Mutating a helical minibinder against SecB

The binder covers a surface made mostly of β-strands on the preprotein translocase subunit SecB from Nitrosomonas nitrosa, where hydrophobic side chains lie among charged and polar ones. Every structure and binding effect here comes from a prediction model and is best read as a plausible estimate, since nothing has been measured.

Target: MLPSLIQLIKICFVGIKVWPHDPDRPTVQDATSFDFNGVEIQEGSETHILNNDEDQSFYRVILRVSIANRVGKIAPYDVDVCVYGDFHINKNVPIEEREDLITVNGCSMLYGAIREQVMTLSARSIHGMLILPTVHFRDKIKKREEPPSRKQPKTRKPKASG

Starting binder: NIEETNRYFAIVLIADILDFLREIENSDDDSPELREALRKARQARRAYRRYARLADEGDPDAHDAYQDLKRAFKEFTEALNAWRRYLRRQ

Here is the predicted structure of the unmutated complex.
Amino acid sequence: MLPSLIQLIKICFVGIKVWPHDPDRPTVQDATSFDFNGVEIQEGSETHILNNDEDQSFYRVILRVSIANRVGKIAPYDVDVCVYGDFHINKNVPIEEREDLITVNGCSMLYGAIREQVMTLSARSIHGMLILPTVHFRDKIKKREEPPSRKQPKTRKPKASG
Amino acid sequence: NIEETNRYFAIVLIADILDFLREIENSDDDSPELREALRKARQARRAYRRYARLADEGDPDAHDAYQDLKRAFKEFTEALNAWRRYLRRQ
């Protein structure tokens, strides 16, 4: 097994809230094998460069995941977790690609840490252990790369092709 | 909720600003680069304070104030990096 081009060097939980819903409410379900279909799970992230020692190789990703249970299907717990991680990215990665790669891979790593914290905090809680669903972060690359202000419009018809 | 997310993220930004301000209390450096980084740190701290007040009040301008804070923090980070490059060349 070879180490990745992106390495987590520090992790810090900014806040962790896991709180059970009232067990006397008719919509509260046991967390064991809970189906998240229909649950509103909110997510936000930011990526910041940490320093510029000429190589621009250290970045921070901040990730928040929350289940507020205000709309949609009600989960057994309210969840609100914010974490950041500091990452080193190998100099061989082109500078213009680094932020997107760190955002996608960093959010994935931090989400795993959030899942573990939620599992741990809920494991002996009144509705049982909650395991957050697996998710993917590839859409963050598309959002960052594609405000479509390209160098030239790609929607122009080719001039010479018949 | 974007406003709740911004409150968390602002905490991360102000923590970095305050860490820098504490770090330089023990510094003997008197370079223009450090003075500029300090000026930007104070600007970012003011932007944080304005954001935090508006957010606590539920003011709809809190979102724009958060964007101002992000901009000020980026400028602080750039100045901090310039100072670090200066120190390396000493």

The binder's first helix lies across target Val14, Ile62, Arg64, Cys82 and Tyr84, while its third reaches target Glu46, Asn51 and Asn52. Mutations are always in the binder, and each mutant is compared with the parent sequence, the best design up to that point.

The first mutant changes Phe9 to Gln, Lys70 to Leu and Arg84 to Pro. Phe9 rests on target Gly44, Ser45, Glu46, Ile62, Arg64 and Cys82, Lys70 forms a salt bridge with target Glu46, and Arg84 leans on target Asn51. The mutant is predicted to bind far worse, with no reliable placement on the target. Losing the ring, losing the charge pair or putting proline in a helix could each be responsible.

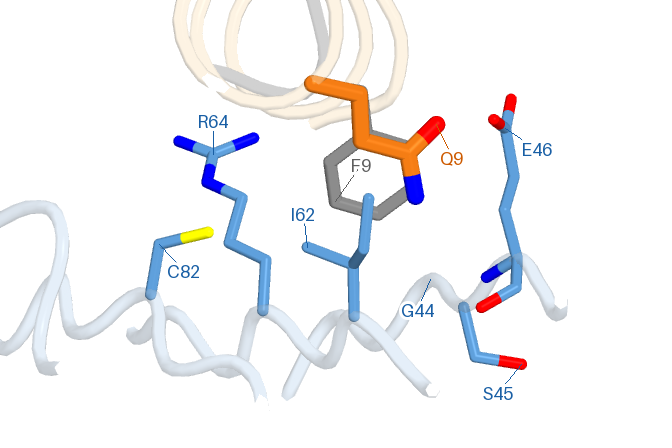
Phe9 to Gln, overlaid on the parent pose near target Glu46, Ile62 and Cys82, with the old side chain gray, the new one orange and target residues blue. Each close-up shows one of several predicted models, with close polar atoms joined by dashes; the text follows the consensus of the predictions, so the two can differ.

Next come Asn1 to Ser, Glu4 to Lys and Leu13 to Ala. The Asn1 backbone hydrogen-bonds to target Gln42 and Arg64, Glu4 pairs with target Arg64 and Arg70, and Leu13 touches target His48. Predicted binding is worse. Ser1 keeps the bond to Arg64, but Lys4 makes no salt bridge and Ala13 has no lasting contact. A positive charge probably suits the neighboring arginines poorly, and alanine seems too short to reach the histidine.

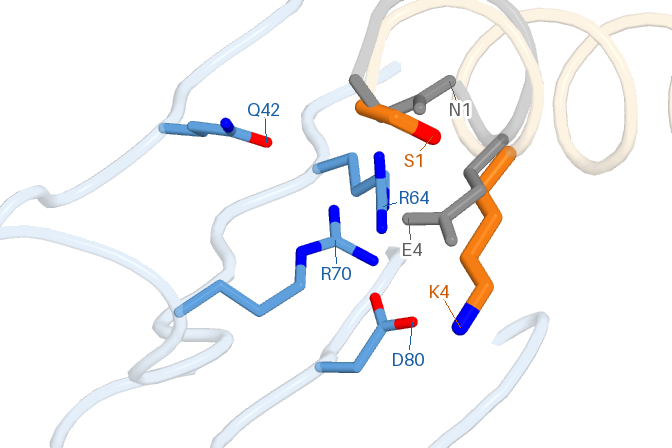
Asn1 to Ser and Glu4 to Lys, with target Gln42, Arg64, Arg70 and Asp80.

Another mutant combines Tyr8 to Phe, Phe9 to Tyr, Asn81 to Ser and Arg88 to Tyr. Tyr8 lies against target Val14, Arg64 and Cys82 and hydrogen-bonds to target Asp80, next to the site Phe9 fills. Asn81 contacts target Asn51 and Asn52, and Arg88 grazes target Asp53. This combination is expected to bind far worse, and its pose is uncertain. Both rings survive, so their hydroxyls may matter: position 8 loses its hydrogen-bond donor, and position 9 gains one where there may be no room.

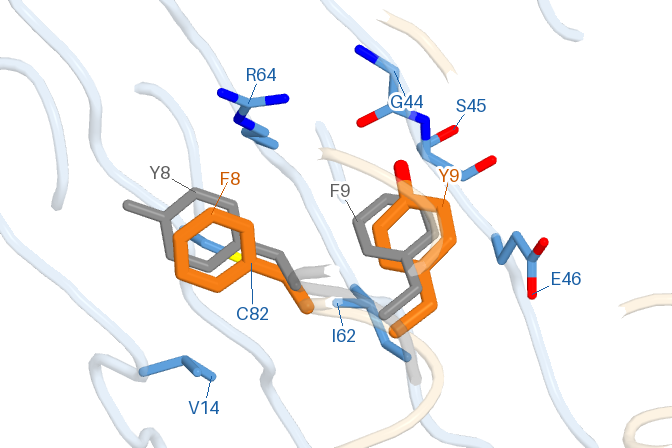
Tyr8 to Phe and Phe9 to Tyr, with target Val14, Glu46, Ile62 and Arg64.

Val12 to Ala is paired with Asn81 to Thr. Val12 sits on target Ile62 and Tyr84, and Asn81 hydrogen-bonds to the backbone of target Asn52. The pair is predicted to bind better and is carried forward. Ala12 keeps both contacts and adds a backbone hydrogen bond to target Arg60, while Thr81 rests on target Asp53. Binder Lys70 and Phe73 now pack against target His48 and Leu50, respectively. The smaller residue at 12 may let the helices settle closer, though either mutation could contribute.

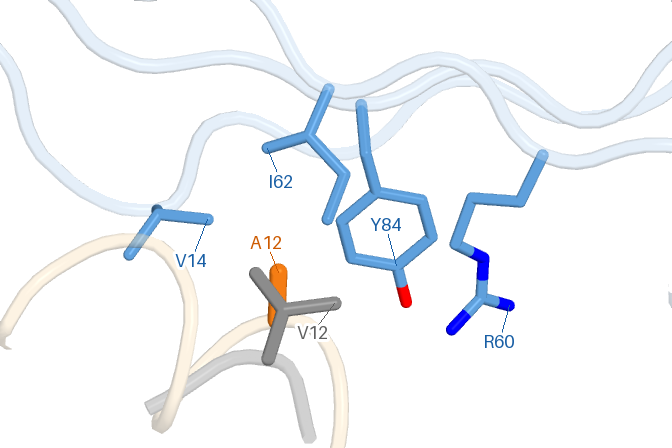
Val12 to Ala, with target Val14, Arg60, Ile62 and Tyr84.

The following mutant carries Thr5 to Gln, Tyr8 to Leu, Phe9 to Ile and Lys74 to Ser. Thr5 hydrogen-bonds to target Arg64, Tyr8 and Phe9 cover the patch around target Cys82, and Lys74 only brushes target Asn52. Binding is predicted to be far worse, and no dependable pose emerges. Branched aliphatic side chains probably cannot replace two flat rings on this strand surface.

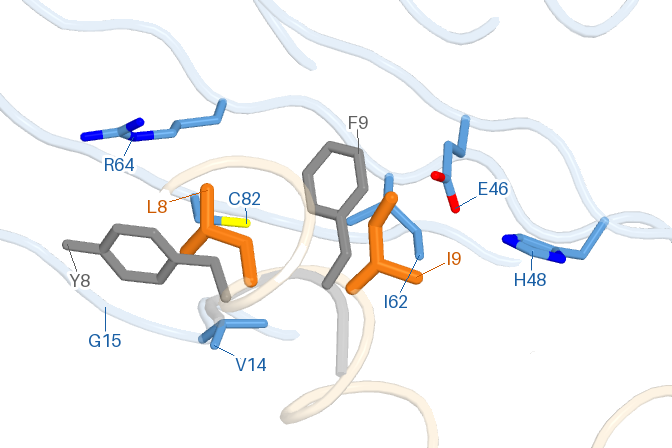
Tyr8 to Leu and Phe9 to Ile, overlaid on the parent pose near target Val14, Ile62, Arg64 and Cys82.

Ile2 to Gln, Trp83 to Tyr and Arg84 to Asn alter three residues with no stable target contact in the parent sequence. The mutant is predicted to bind better, and all three mutations stay. The new residues make no lasting contact either. Binder Leu13 gains packing on target Ile62, while binder Asp16 comes near the like charge of target Asp86. These contacts do not clearly explain the gain.

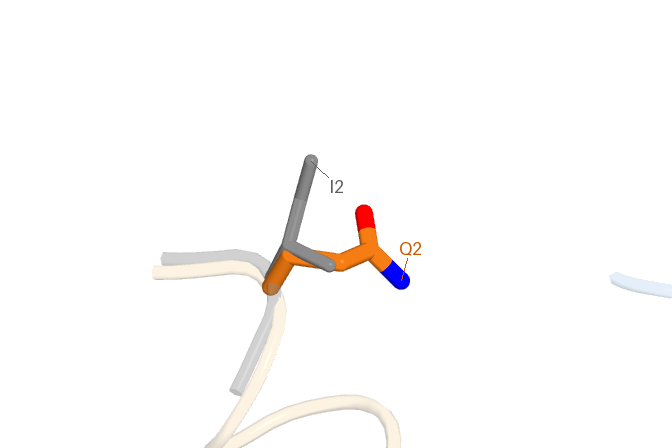
Ile2 to Gln, with no target residue close enough to draw.

Glu4 to Thr and Phe9 to Glu replace the salt bridge to target Arg64 and the ring over target Ile62 and Cys82. The prediction is far worse binding, without a trustworthy pose. A carboxylate at 9 would face hydrophobic surface and the negative charge of target Glu46, a likely mismatch, although the lost salt bridge may also count.

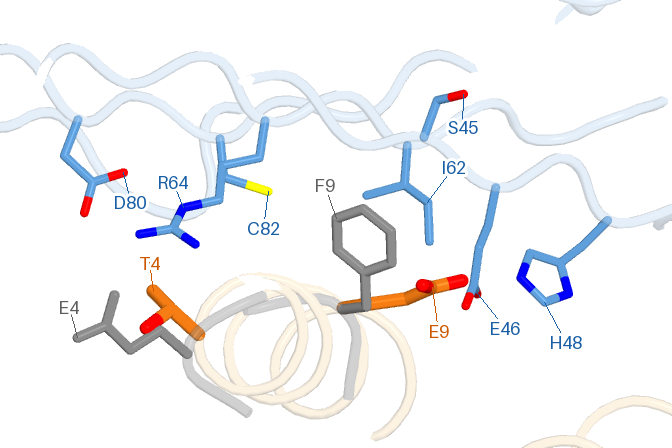
Phe9 to Glu and Glu4 to Thr, overlaid on the parent pose near target Glu46, Ile62, Arg64 and Asp80.

Thr5 to Leu comes with Ala12 to Ser and Arg85 to Trp. Thr5 bonds to target Arg64, Ala12 touches target Arg60, Ile62 and Tyr84, and Arg85 has no regular partner. This mutant is predicted to bind far worse. The binder shifts, with Leu5 occupying part of the site Phe9 held and Phe9 moving toward target His48 and Arg60. Ser12 adds a hydrogen bond to Arg60 but leaves Ile62, and binder Tyr8 loses target Asp80. The bulkier leucine may be pushing the helix out of register.

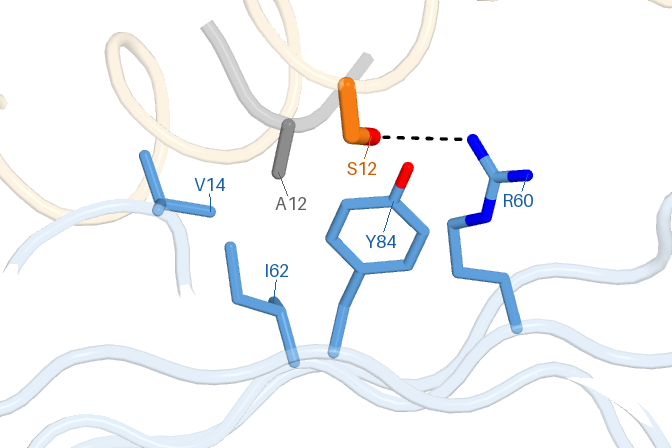
Ala12 to Ser, with target Val14, Arg60, Ile62 and Tyr84.

Asn1 to Ser returns, now with Leu13 to Ser and Phe73 to Arg. Asn1 lightly touches target Gln42 and Arg64, Leu13 packs against target His48 and Ile62, and Phe73 covers target His48 and Leu50. Computed binding is far worse. Ser1 bonds to Arg64 through its backbone, but Ser13 hardly reaches its neighbors and Arg73 keeps only His48. Stripping hydrophobic cover from this patch is the likely cost.

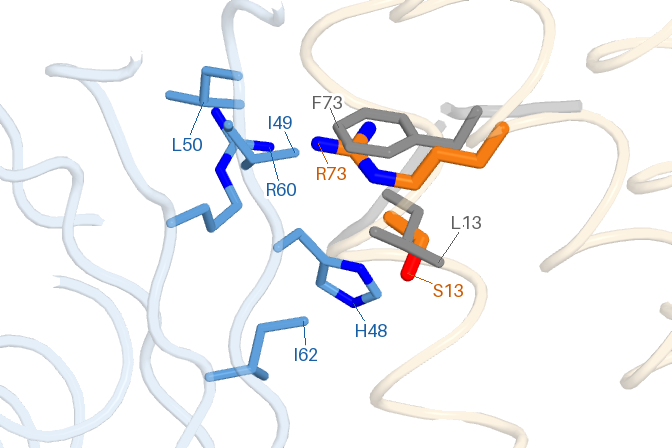
Phe73 to Arg and Leu13 to Ser, with target His48, Leu50 and Ile62.

The next mutant has Ala15 to Glu, Asp16 to Val, Leu80 to Asn and Arg88 to Lys. Only Asp16 has steady contacts, pairing with target Lys10 and Arg60 while lying close to target Asp86. The set is predicted to bind better and becomes the parent sequence. Val16 packs against target Leu50 and Arg60, Lys88 forms a salt bridge with target Asp53, and Glu15 and Asn80 make only glancing contact. Binder Thr81 now hydrogen-bonds to target Asn51 and Asn52. Hydrophobic packing and relief from the nearby negative charge may outweigh the lost salt bridges, though no mutation is tested alone.

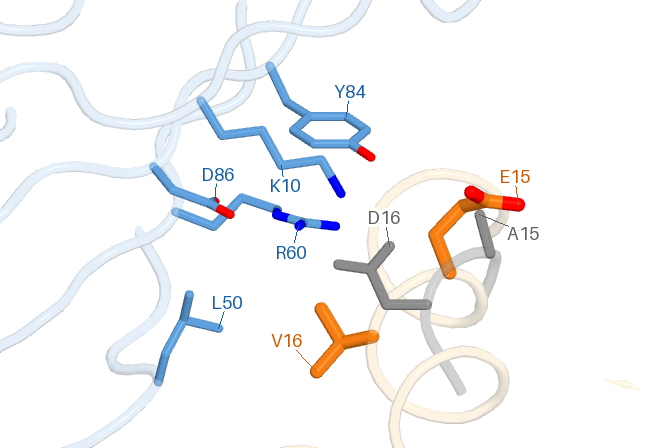
Asp16 to Val and Ala15 to Glu, with target Lys10, Leu50, Arg60, Tyr84 and Asp86.

Gln2 to Ile, Tyr8 to Leu, Ala12 to Val and Val16 to Thr go in together. Gln2 has no steady partner, Tyr8 spans target Val14, Arg64, Asp80 and Cys82, Ala12 bonds to target Arg60, and Val16 touches target Leu50 and Arg60. The model predicts far worse binding. Leu8 loses Val14 and Asp80, Val12 loses the backbone bond, and Thr16 trades its packing for a hydrogen bond to Arg60. The first helix probably fits less snugly at all three sites.

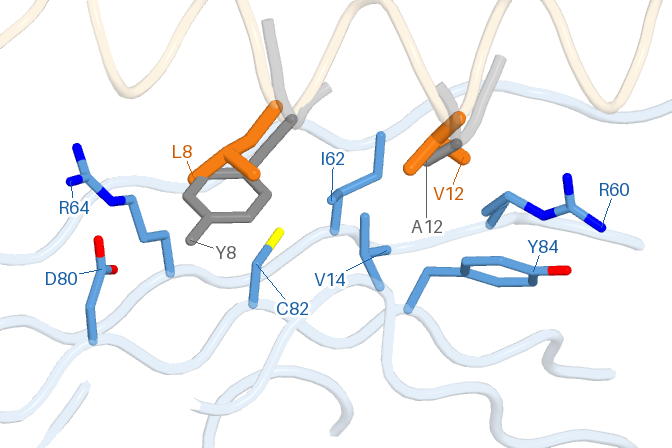
Tyr8 to Leu and Ala12 to Val, with target Val14, Arg60, Ile62, Asp80 and Cys82.

Asn6 to Tyr, Asp28 to Pro and Arg85 to Lys involve residues with little contact, just a brush between Arg85 and target Asp53. Predicted binding is about the same, so the parent sequence stays. Tyr6 and Pro28 do not engage the target and Lys85 merely skims target Asn52, which fits so little change.

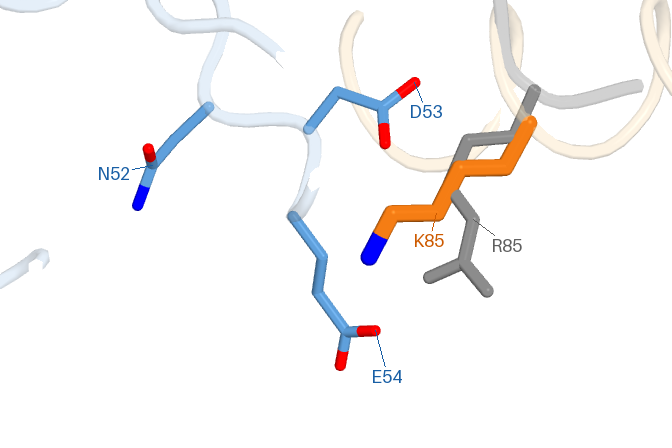
Arg85 to Lys, with target Asn52, Asp53 and Glu54.

Asn1 to Ser and Arg85 to Lys are then combined with Leu18 to Glu. The Asn1 backbone bonds to target Arg64, Arg85 grazes target Asp53, and Leu18 has no stable contact. This mutant is predicted to bind better and is kept. Contacts at the mutated positions are essentially unchanged, but binder Glu15 gains a salt bridge with target Arg60, so the benefit may be indirect. Ser1 also appears in two mutants that fare worse, making its own role unclear.

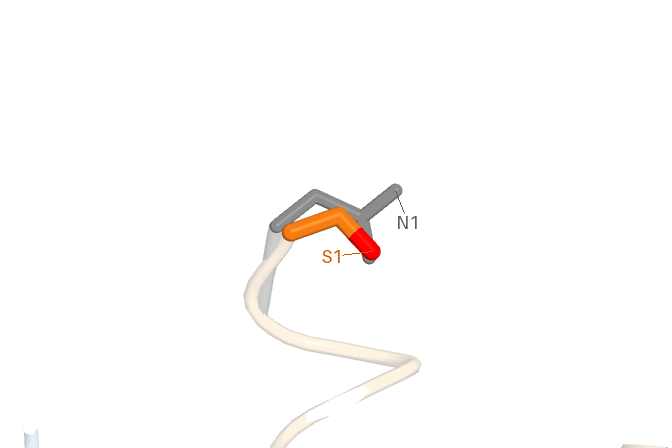
Asn1 to Ser, with no target residue near enough to show.

Thr5 to Lys, Asn84 to His and Lys88 to Gln change a hydrogen bond to target Arg64, a faint contact with target Asn51 and the salt bridge to target Asp53. The result is worse predicted binding. Lys5 pairs with target Glu46 but loses the bond to Arg64, His84 rests on Asn51, and Gln88 holds Asp53 by a neutral hydrogen bond. The new contacts apparently do not repay those given up.

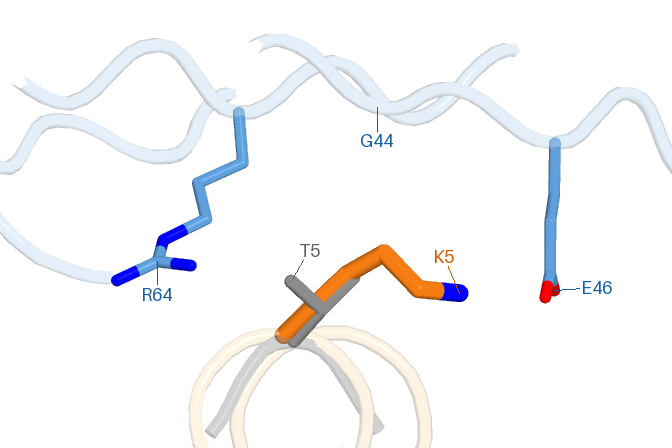
Thr5 to Lys, with target Gly44, Glu46 and Arg64.

Val16 to Leu and Phe73 to Tyr enlarge two residues, the first touching target Leu50 and Arg60 and the second target His48. The mutant is predicted to bind far worse. Leu16 keeps only Leu50, and Tyr73 stays on His48. Binder Glu15, Thr77 and Thr81 lose contacts with target Arg60, Leu50 and Asn51, respectively, suggesting that the extra bulk props the interface open.

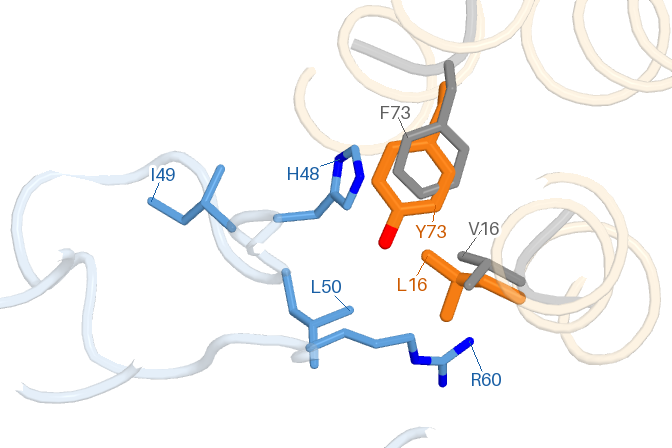
Phe73 to Tyr and Val16 to Leu, with target His48, Ile49, Leu50 and Arg60.

The best design overall is the mutant that adds Ser1, Glu18 and Lys85 to the earlier retained mutations. It is predicted to bind far better than the starting binder, with a confidently modelled interface.

Final binder: SQEETNRYFAIALIEVIEDFLREIENSDDDSPELREALRKARQARRAYRRYARLADEGDPDAHDAYQDLKRAFKEFTEANTAYNKYLKRQ

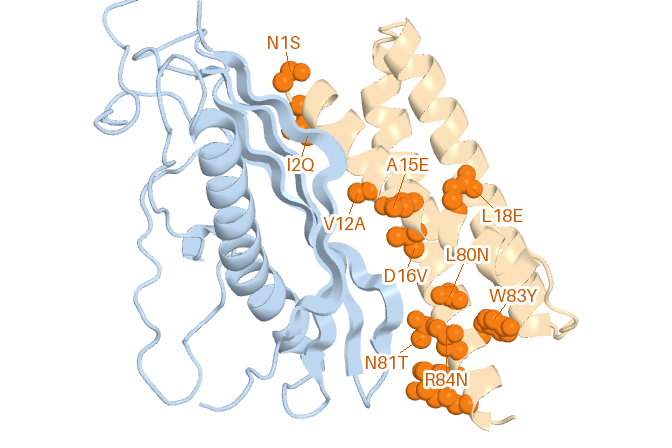
The final complex, with the target pale blue, the binder pale orange and side chains that differ from the start as orange spheres.

Although mutations are only ever tested in groups, the predictions favor a first helix anchored by two rings: Tyr8 over target Val14 and Cys82 with its hydroxyl on target Asp80, and Phe9 over target Glu46 and Ile62. They favor acidic Glu4 and compact, polar Thr5 beside target Arg64, small Ala12 against target Ile62 and Tyr84, and Glu15 next to target Arg60. The patch at target His48 and Leu50 appears to want closely fitted hydrophobic residues, namely Leu13, Val16 and Phe73. Along the third helix, Lys70 and Lys88 complement target Glu46 and Asp53, and Thr81 hydrogen-bonds to target Asn51 and Asn52. The predictions argue against replacing either anchor ring, placing positive charge at 4, shrinking 13, or adding bulk or polarity at 12, 16 and 73.